Designing a minibinder against a Hexamita inflata NADPH oxidoreductase

How can a small protein grip the exposed edge of a β-sheet, surrounded by polar loops and charged helices? Every polar group it buries gives up water and needs a new partner, and every nonpolar group has to fit. That was the problem posed by this site on an NADPH oxidoreductase from Hexamita inflata. Nothing was measured in the laboratory: all structures and binding effects were computational predictions.

The target sequence was: MKTLVIVFHPKYSESVRNKMIIDQLQNRENVTVRIIQGPVDVQTERDVLKQFERIVFQYPVYWWAMPAVGKSYLETVVNTETEVLANKKIKIVQTLGSGRGGYGTRDMQVMKTIWEVITDFCRAKLEEQVFFYANDSAEVARKIATDLAK

The starting minibinder, 67 residues long, was: MAKRRGNIVVDDWSDTAAEFLEYIRAYRRRRAEYRRLARARGIDPEEVPFVDDDEGEGERQIEALER

Predicted structure:
Amino acid sequence: MKTLVIVFHPKYSESVRNKMIIDQLQNRENVTVRIIQGPVDVQTERDVLKQFERIVFQYPVYWWAMPAVGKSYLETVVNTETEVLANKKIKIVQTLGSGRGGYGTRDMQVMKTIWEVITDFCRAKLEEQVFFYANDSAEVARKIATDLAK
Amino acid sequence: MAKRRGNIVVDDWSDTAAEFLEYIRAYRRRRAEYRRLARARGIDPEEVPFVDDDEGEGERQIEALER
Repeated sequence: MKTLVIVFHPKYSESVRNKMIIDQLQNRENVTVRIIQGPVDVQTERDVLKQFERIVFQYPVYWWAMPAVGKSYLETVVNTETEVLANKKIKIVQTLGSGRGGYGTRDMQVMKTIWEVITDFCRAKLEEQVFFYANDSAEVARKIATDLAK
Repeated sequence: MAKRRGNIVVDDWSDTAAEFLEYIRAYRRRRAEYRRLARARGIDPEEVPFVDDDEGEGERQIEALER
């Protein structure tokens, strides 16, 4: 399955937790990674998205949501009336600044429900959503990366 | 600008979709060539992986195996 991993991060060079996962994807078959740090050319992104059967959106959680660059991407590339995500498999990976004990049920539900709504609206197929916590090990990152690569 | 490490591409908004996809196809061809040459020399490409970057490391790896 051809998978495109899109990472939303305003300054990826400073990322610790997203790099722990993404670095495991280097040289993996059927995986391509695009790291988006700012505005994109909308038509270019739509043409790229068409080439992949599975899209992964990965980002650090800022204020219970994606970074501003990710929101802008959705508002310009995805949530227009084009069907760029229709019938694709969508996987969500959210990296968190605190350990597992730092998040309550309501926090986790807020971060997950938004994607259920978005993917239903886009007629996409949402896979199990994944969280990577601040105190998670490199082994956990490797398991996530294996799931991204299939 | 061209922050590329094999199949991982950082910020390529100056490229067209065609240029981006051609880069990925070219990377896969170089990786496949490296792996073929490595195996012919008795080198396990899972233990000595292809390192393709903007600084030509992948090309140097292939050249070393051809000599």

The binder laid a short strand along the target's Val33 and Ile35, with its first helix resting alongside. Each trial made substitutions in the binder and was compared with the baseline, the best design up to that point.

The first trial, p.Asn7Tyr/p.Asp11Lys, scored far below the starting design. These loop residues flanked the binder's strand. Asn7 had hydrogen-bonded to the backbone of target Leu25, Asn27 and Val31, and Asp11 to target Gln37. The variant could not be placed reliably. A bulky ring or a reversed charge might have been responsible, but their effects were not separated.

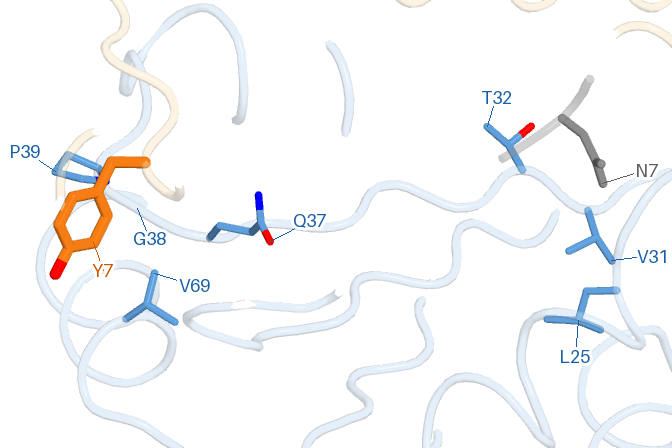
The p.Asn7Tyr substitution overlaid on the baseline pose near target Leu25, Val31 and Thr32, with the old side chain gray, the new one orange and target residues blue. In every panel, a dashed line is a polar contact in that particular model; a bond that most other predictions lack is treated as absent in the text.

With p.Arg31Tyr, in the first helix, predicted binding was much weaker. Arginine had formed a salt bridge with target Glu29 and a hydrogen bond to the backbone of target Asn27. No dependable pose emerged, and in this setting a neutral ring apparently could not make up for those interactions.

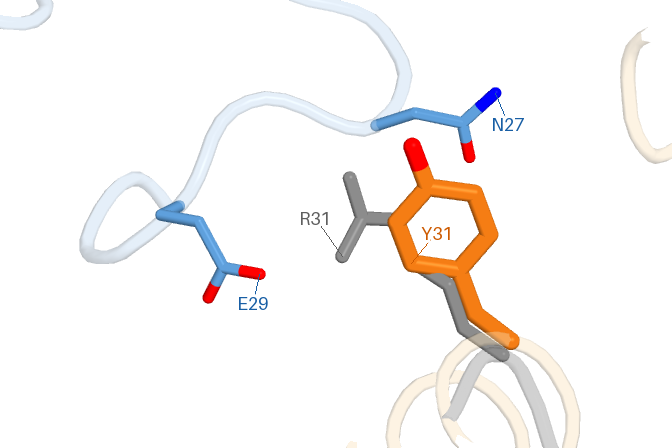
The p.Arg31Tyr substitution overlaid on the baseline pose beside target Asn27 and Glu29.

Next, p.Ile8Glu/p.Phe20Val was predicted to be strongly deleterious. The strand's Ile8 had nestled against target Ile22, Gln26 and Val33, while the helix's Phe20 lay over target Thr32, Arg34 and Val48. The binding mode became uncertain. Either a charge on a largely nonpolar patch or the loss of a broad ring could have done this.

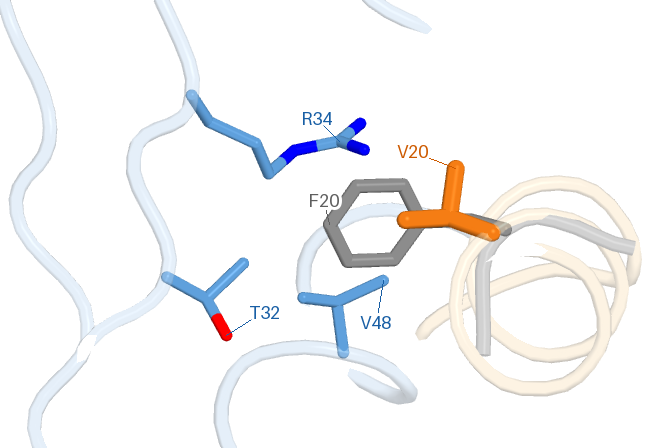
The p.Phe20Val substitution overlaid on the baseline pose with target Thr32, Arg34 and Val48.

The modelled interface deteriorated sharply with p.Val9Gly/p.Phe20Tyr. Binder Val9 had paired its backbone with target Val33 and Ile35, and the variant found no convincing placement. Glycine keeps those backbone groups but tends to loosen a strand, and tyrosine brought a hydroxyl that would need a partner. Either could have mattered.

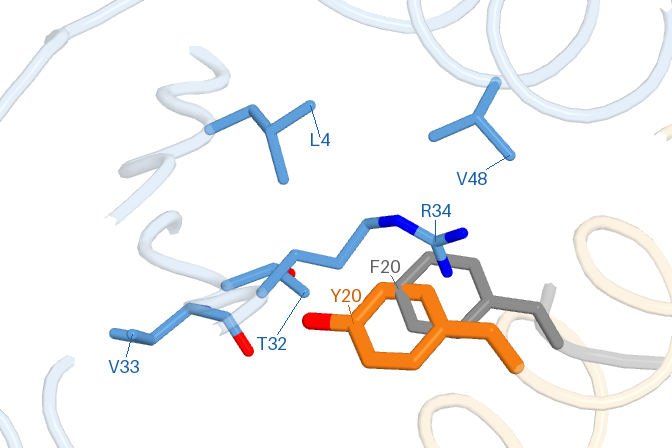
The p.Phe20Tyr substitution overlaid on the baseline pose near target Thr32, Arg34 and Val48.

The loop substitution p.Trp13Arg scored far below the baseline. Tryptophan had leaned on target Pro39, and the arginine variant's position was poorly defined. Rings stack well on proline, so this version of the binder may have relied on that contact.

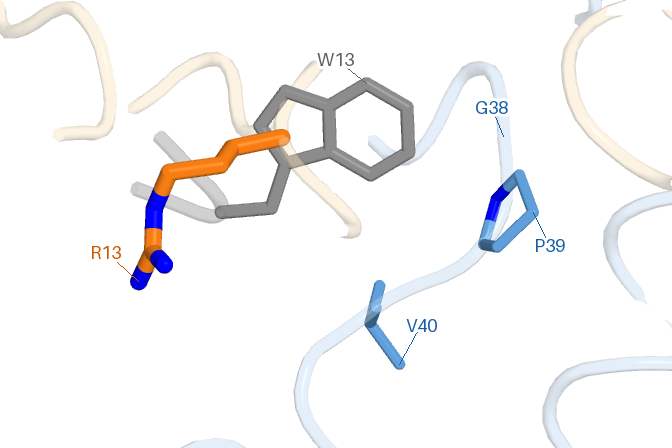
The p.Trp13Arg substitution beside target Gly38, Pro39 and Val40.

Back on the strand, p.Val10Asp was predicted to be very harmful. Valine had rested against target Ile35, and no reliable complex replaced that arrangement. Aspartate is a poor strand former, and its charge probably suited this hydrocarbon neighbor badly.

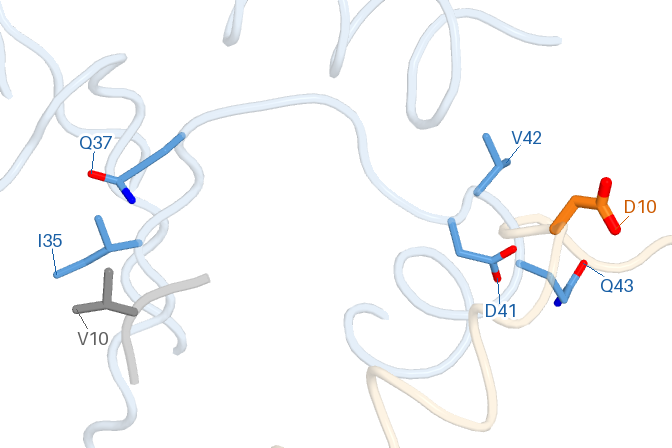
The p.Val10Asp substitution overlaid on the baseline pose near target Ile35 and Gln37.

For p.Arg31Lys, predicted binding was plainly weaker, and the pose was uncertain. Lysine kept the positive charge, but its single amine may have been unable to serve both target Glu29 and the target Asn27 backbone as arginine's broad guanidinium had.

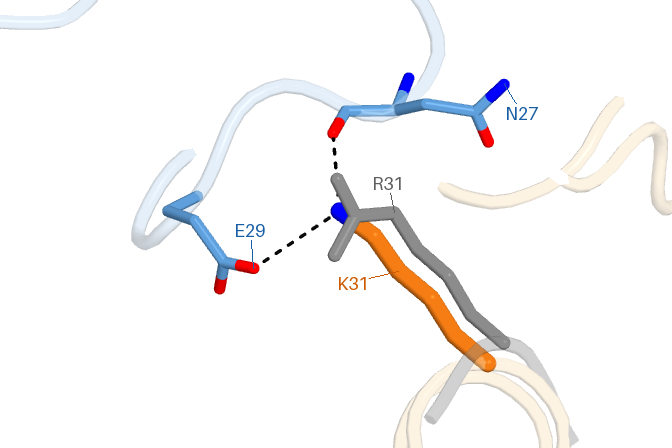
The p.Arg31Lys substitution beside target Asn27 and Glu29.

With p.Tyr27His/p.Arg31Tyr, the modelled interface improved, and this design became the baseline. Binder His27 kept the hydrogen bond to target Asn27, while Tyr31 lay against that same residue and gave up arginine's polar contacts. Elsewhere, binder Arg5 traded its salt bridge with target Asp23 for packing against target Gln26, which also gained a hydrogen bond from the binder's Phe50 backbone. Tyr31 alone had fared badly, so its neighbor mattered. Perhaps the smaller histidine, one helical turn away, left room for the new ring.

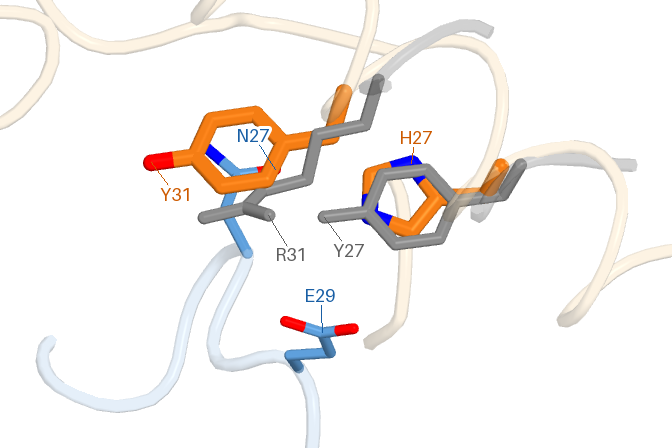
The p.Tyr27His/p.Arg31Tyr substitutions beside target Asn27 and Glu29.

Against this baseline, p.Val9Ile was predicted to be strongly deleterious. Valine's contacts had been the backbone bonds to target Val33 and Ile35, which isoleucine should also be able to make, yet no dependable pose was found. The contacts did not explain so large an effect from one extra carbon.

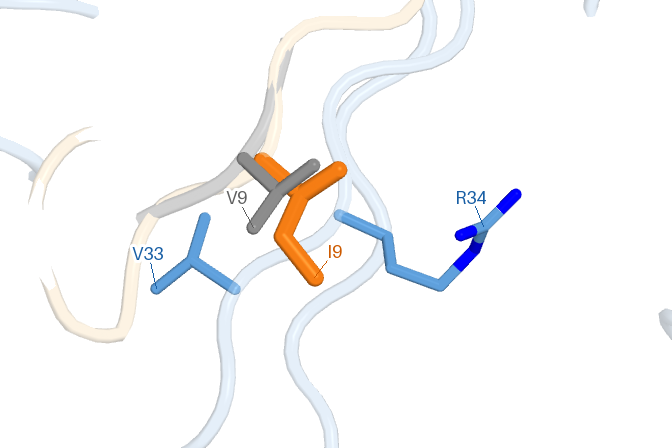
The p.Val9Ile substitution beside target Val33 and Arg34.

Predicted binding was much weaker with p.Asn7Gly. By now the asparagine was hydrogen-bonding to the backbone of target Arg28 as well as Leu25, Asn27 and Val31. Glycine has no side chain to do this, and the unresolved placement suggested that the amide had anchored this end of the binder's strand.

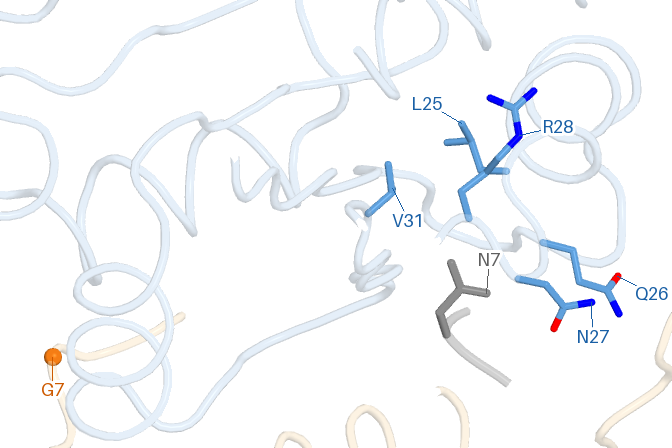
The p.Asn7Gly substitution overlaid on the baseline pose near target Leu25, Asn27, Arg28 and Val31.

The reversion p.Tyr31Arg scored far below the baseline. It removed the ring from target Asn27, and the model could not settle on a binding mode. This variant amounted to the starting design with His27 alone, so neither half of the earlier pair had helped by itself. The two binder positions appeared to depend on each other.

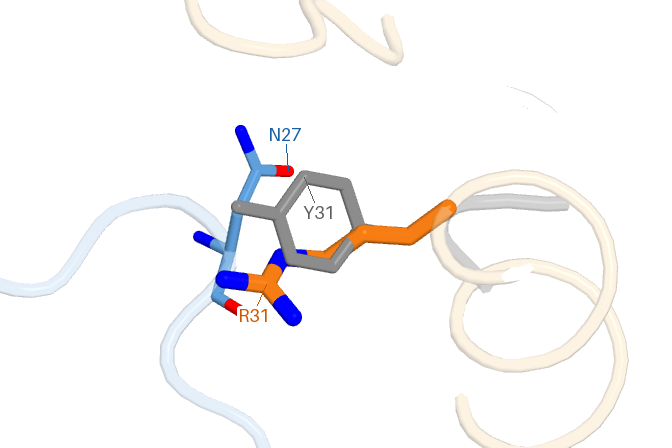
The p.Tyr31Arg substitution overlaid on the baseline pose beside target Asn27.

At the same position, p.Tyr31Gln made the modelled interface deteriorate greatly. Glutamine still touched target Asn27 and even hydrogen-bonded to its backbone. However, the binder shifted, losing the bonds from its Arg28 to the target Glu29 backbone and from its Phe50 backbone to target Gln26. The local gain seemed to come at the expense of the wider fit.

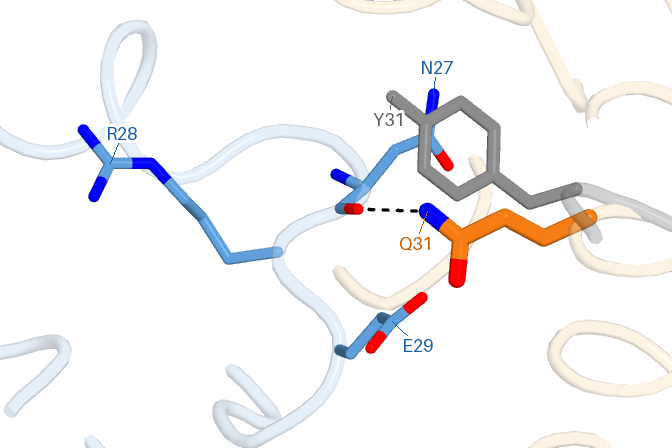
The p.Tyr31Gln substitution near target Asn27, Arg28 and Glu29.

The pair p.Trp13Arg/p.Glu66Ala was predicted to be very harmful. In this baseline, neither Trp13 nor Glu66, in the binder's second helix, had a persistent target contact, and the variant had no trustworthy pose. Lost contacts therefore offered no explanation, and neither substitution could be singled out.

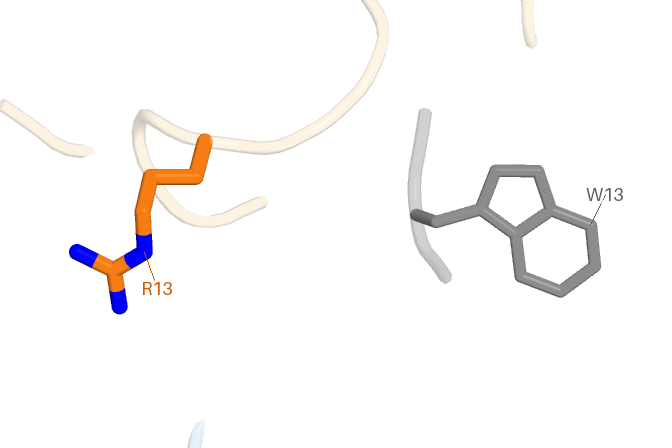
The p.Trp13Arg substitution overlaid on the baseline pose, with no target residue near enough to draw.

The modelled interface deteriorated markedly with p.Val10Ala. The binder could no longer be located with confidence, although no charge had been added. Alanine and aspartate both lack valine's branched hydrocarbon, which probably served to cover target Ile35 and to keep the binder's strand extended.

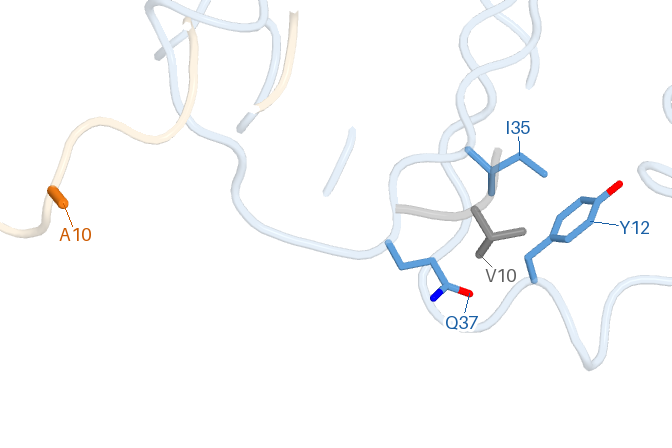
The p.Val10Ala substitution overlaid on the baseline pose near target Tyr12, Ile35 and Gln37.

Next, p.Ile8Tyr scored far below the baseline. Isoleucine had fitted among target Ile22, Gln26 and Val33, and the tyrosine variant gave no clear pose. Like the earlier glutamate, a long ring with a polar tip probably matched this patch less well than a compact aliphatic group.

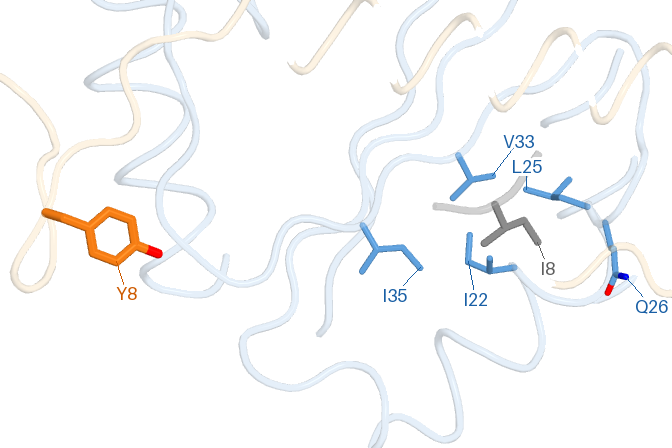
The p.Ile8Tyr substitution overlaid on the baseline pose among target Ile22, Gln26 and Val33.

The substitution p.Asp11Gln was predicted to be beneficial and was carried into the baseline. Aspartate had hydrogen-bonded to both the side chain and backbone of target Gln37. Glutamine gave up those bonds, kept the backbone pairing with target Ile35, and lay against target Arg34 and Ile36. A longer, neutral side chain may have packed better here and been cheaper to take out of water.

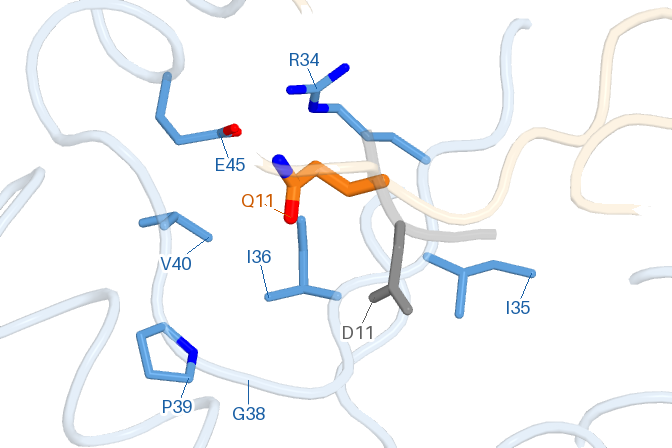
The p.Asp11Gln substitution near target Arg34, Ile35 and Ile36.

With p.Asn7Asp/p.Ala17Met, predicted binding was far weaker, and the placement was unreliable. Aspartate has nearly the shape of asparagine but cannot donate hydrogen bonds to the target's backbone carbonyls. Methionine added bulk where Ala17, in the first helix, had sat against target Asp47. Both were plausible causes.

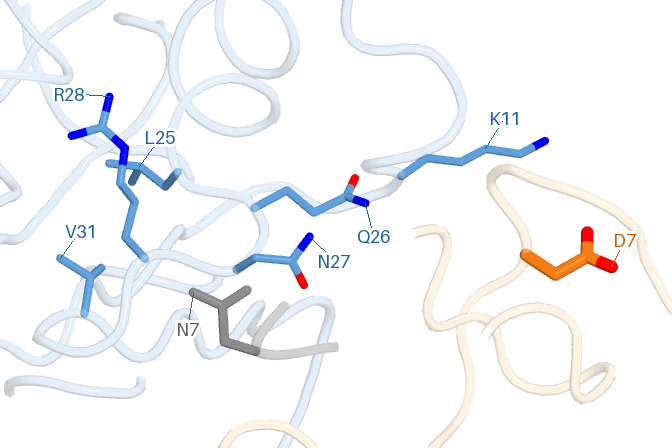
The p.Asn7Asp substitution overlaid on the baseline pose near target Leu25, Asn27, Arg28 and Val31.

In the loop after the first helix, p.Phe50Leu was predicted to be strongly deleterious. Phenylalanine had touched target Asn27 while its backbone hydrogen-bonded to that residue and target Gln26. Leucine left the binding mode undetermined. Since it retained the backbone groups, the ring may have been what held the binder's loop in position.

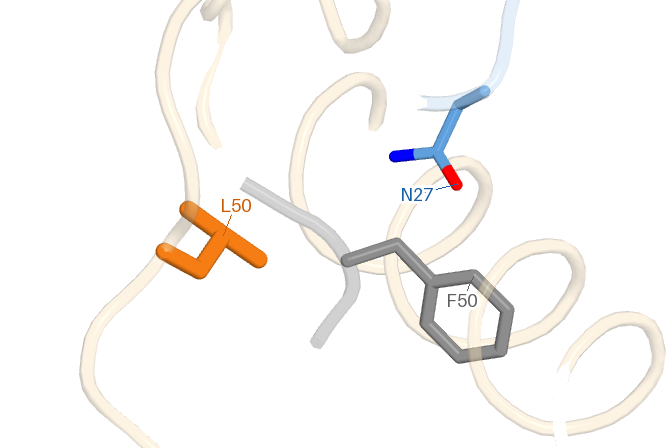
The p.Phe50Leu substitution overlaid on the baseline pose beside target Asn27.

Applied to the current baseline, p.Trp13Arg gave stronger predicted binding and was kept. Tryptophan had only grazed target Pro39 and Asp41, whereas arginine lay against target Pro39 and Val40, presumably using its long hydrocarbon stem. This substitution had scored far below the baseline in both earlier trials that included it. Nearby Gln11 may have changed how the loop sat, although that explanation was not tested separately.

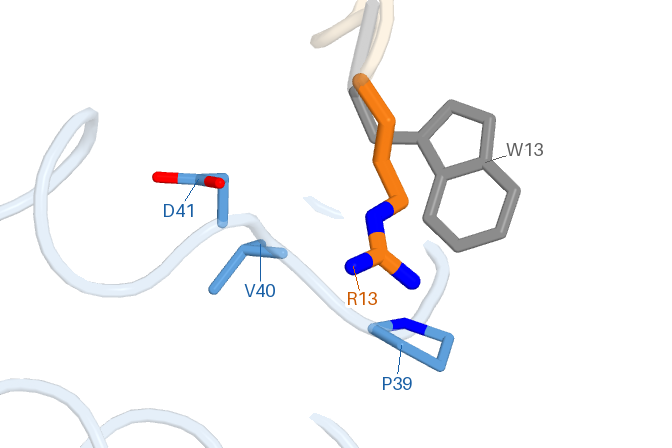
The p.Trp13Arg substitution beside target Pro39, Val40 and Asp41.

That design was the best overall. It carried p.Asp11Gln/p.Trp13Arg/p.Tyr27His/p.Arg31Tyr, scored far above the start, and had a confidently predicted interface.

Its sequence was: MAKRRGNIVVQDRSDTAAEFLEYIRAHRRRYAEYRRLARARGIDPEEVPFVDDDEGEGERQIEALER

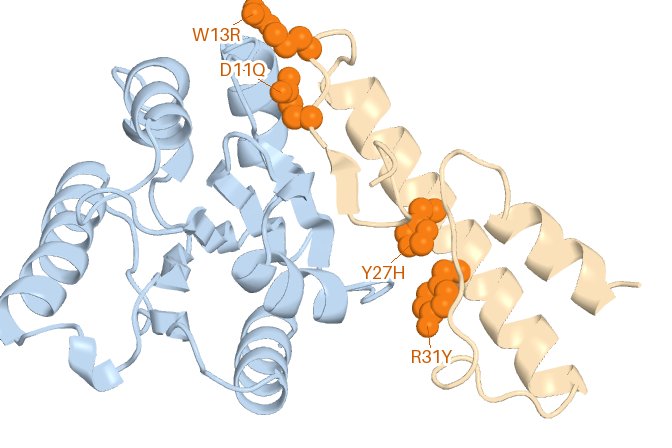
The final complex, with the target pale blue, the binder pale orange and side chains that differ from the start as orange spheres.

What, then, did this target want? The predictions favored a binder strand paired through Val9 and Gln11 with target Val33 and Ile35. Asn7 supplied a small amide for the target's loop backbone, Ile8 compact hydrocarbon for target Ile22 and Val33, and Val10 a branched side chain for target Ile35. Neutral glutamine was preferred to aspartate at position 11. Binder Phe20 covered target Thr32, Arg34 and Val48, though it was never changed alone, and the rings of Tyr31 and Phe50 were preferred near target Asn27.

The predictions argued against removing the amide at binder position 7, putting polar groups at 8 or 10, shrinking 10, or even slightly enlarging 9. They also argued against judging a substitution apart from its neighbors. Tyr31 was favored only together with His27, although the histidine had no steady target contact in the final model, and Arg13 was favored only once the other retained substitutions were in place.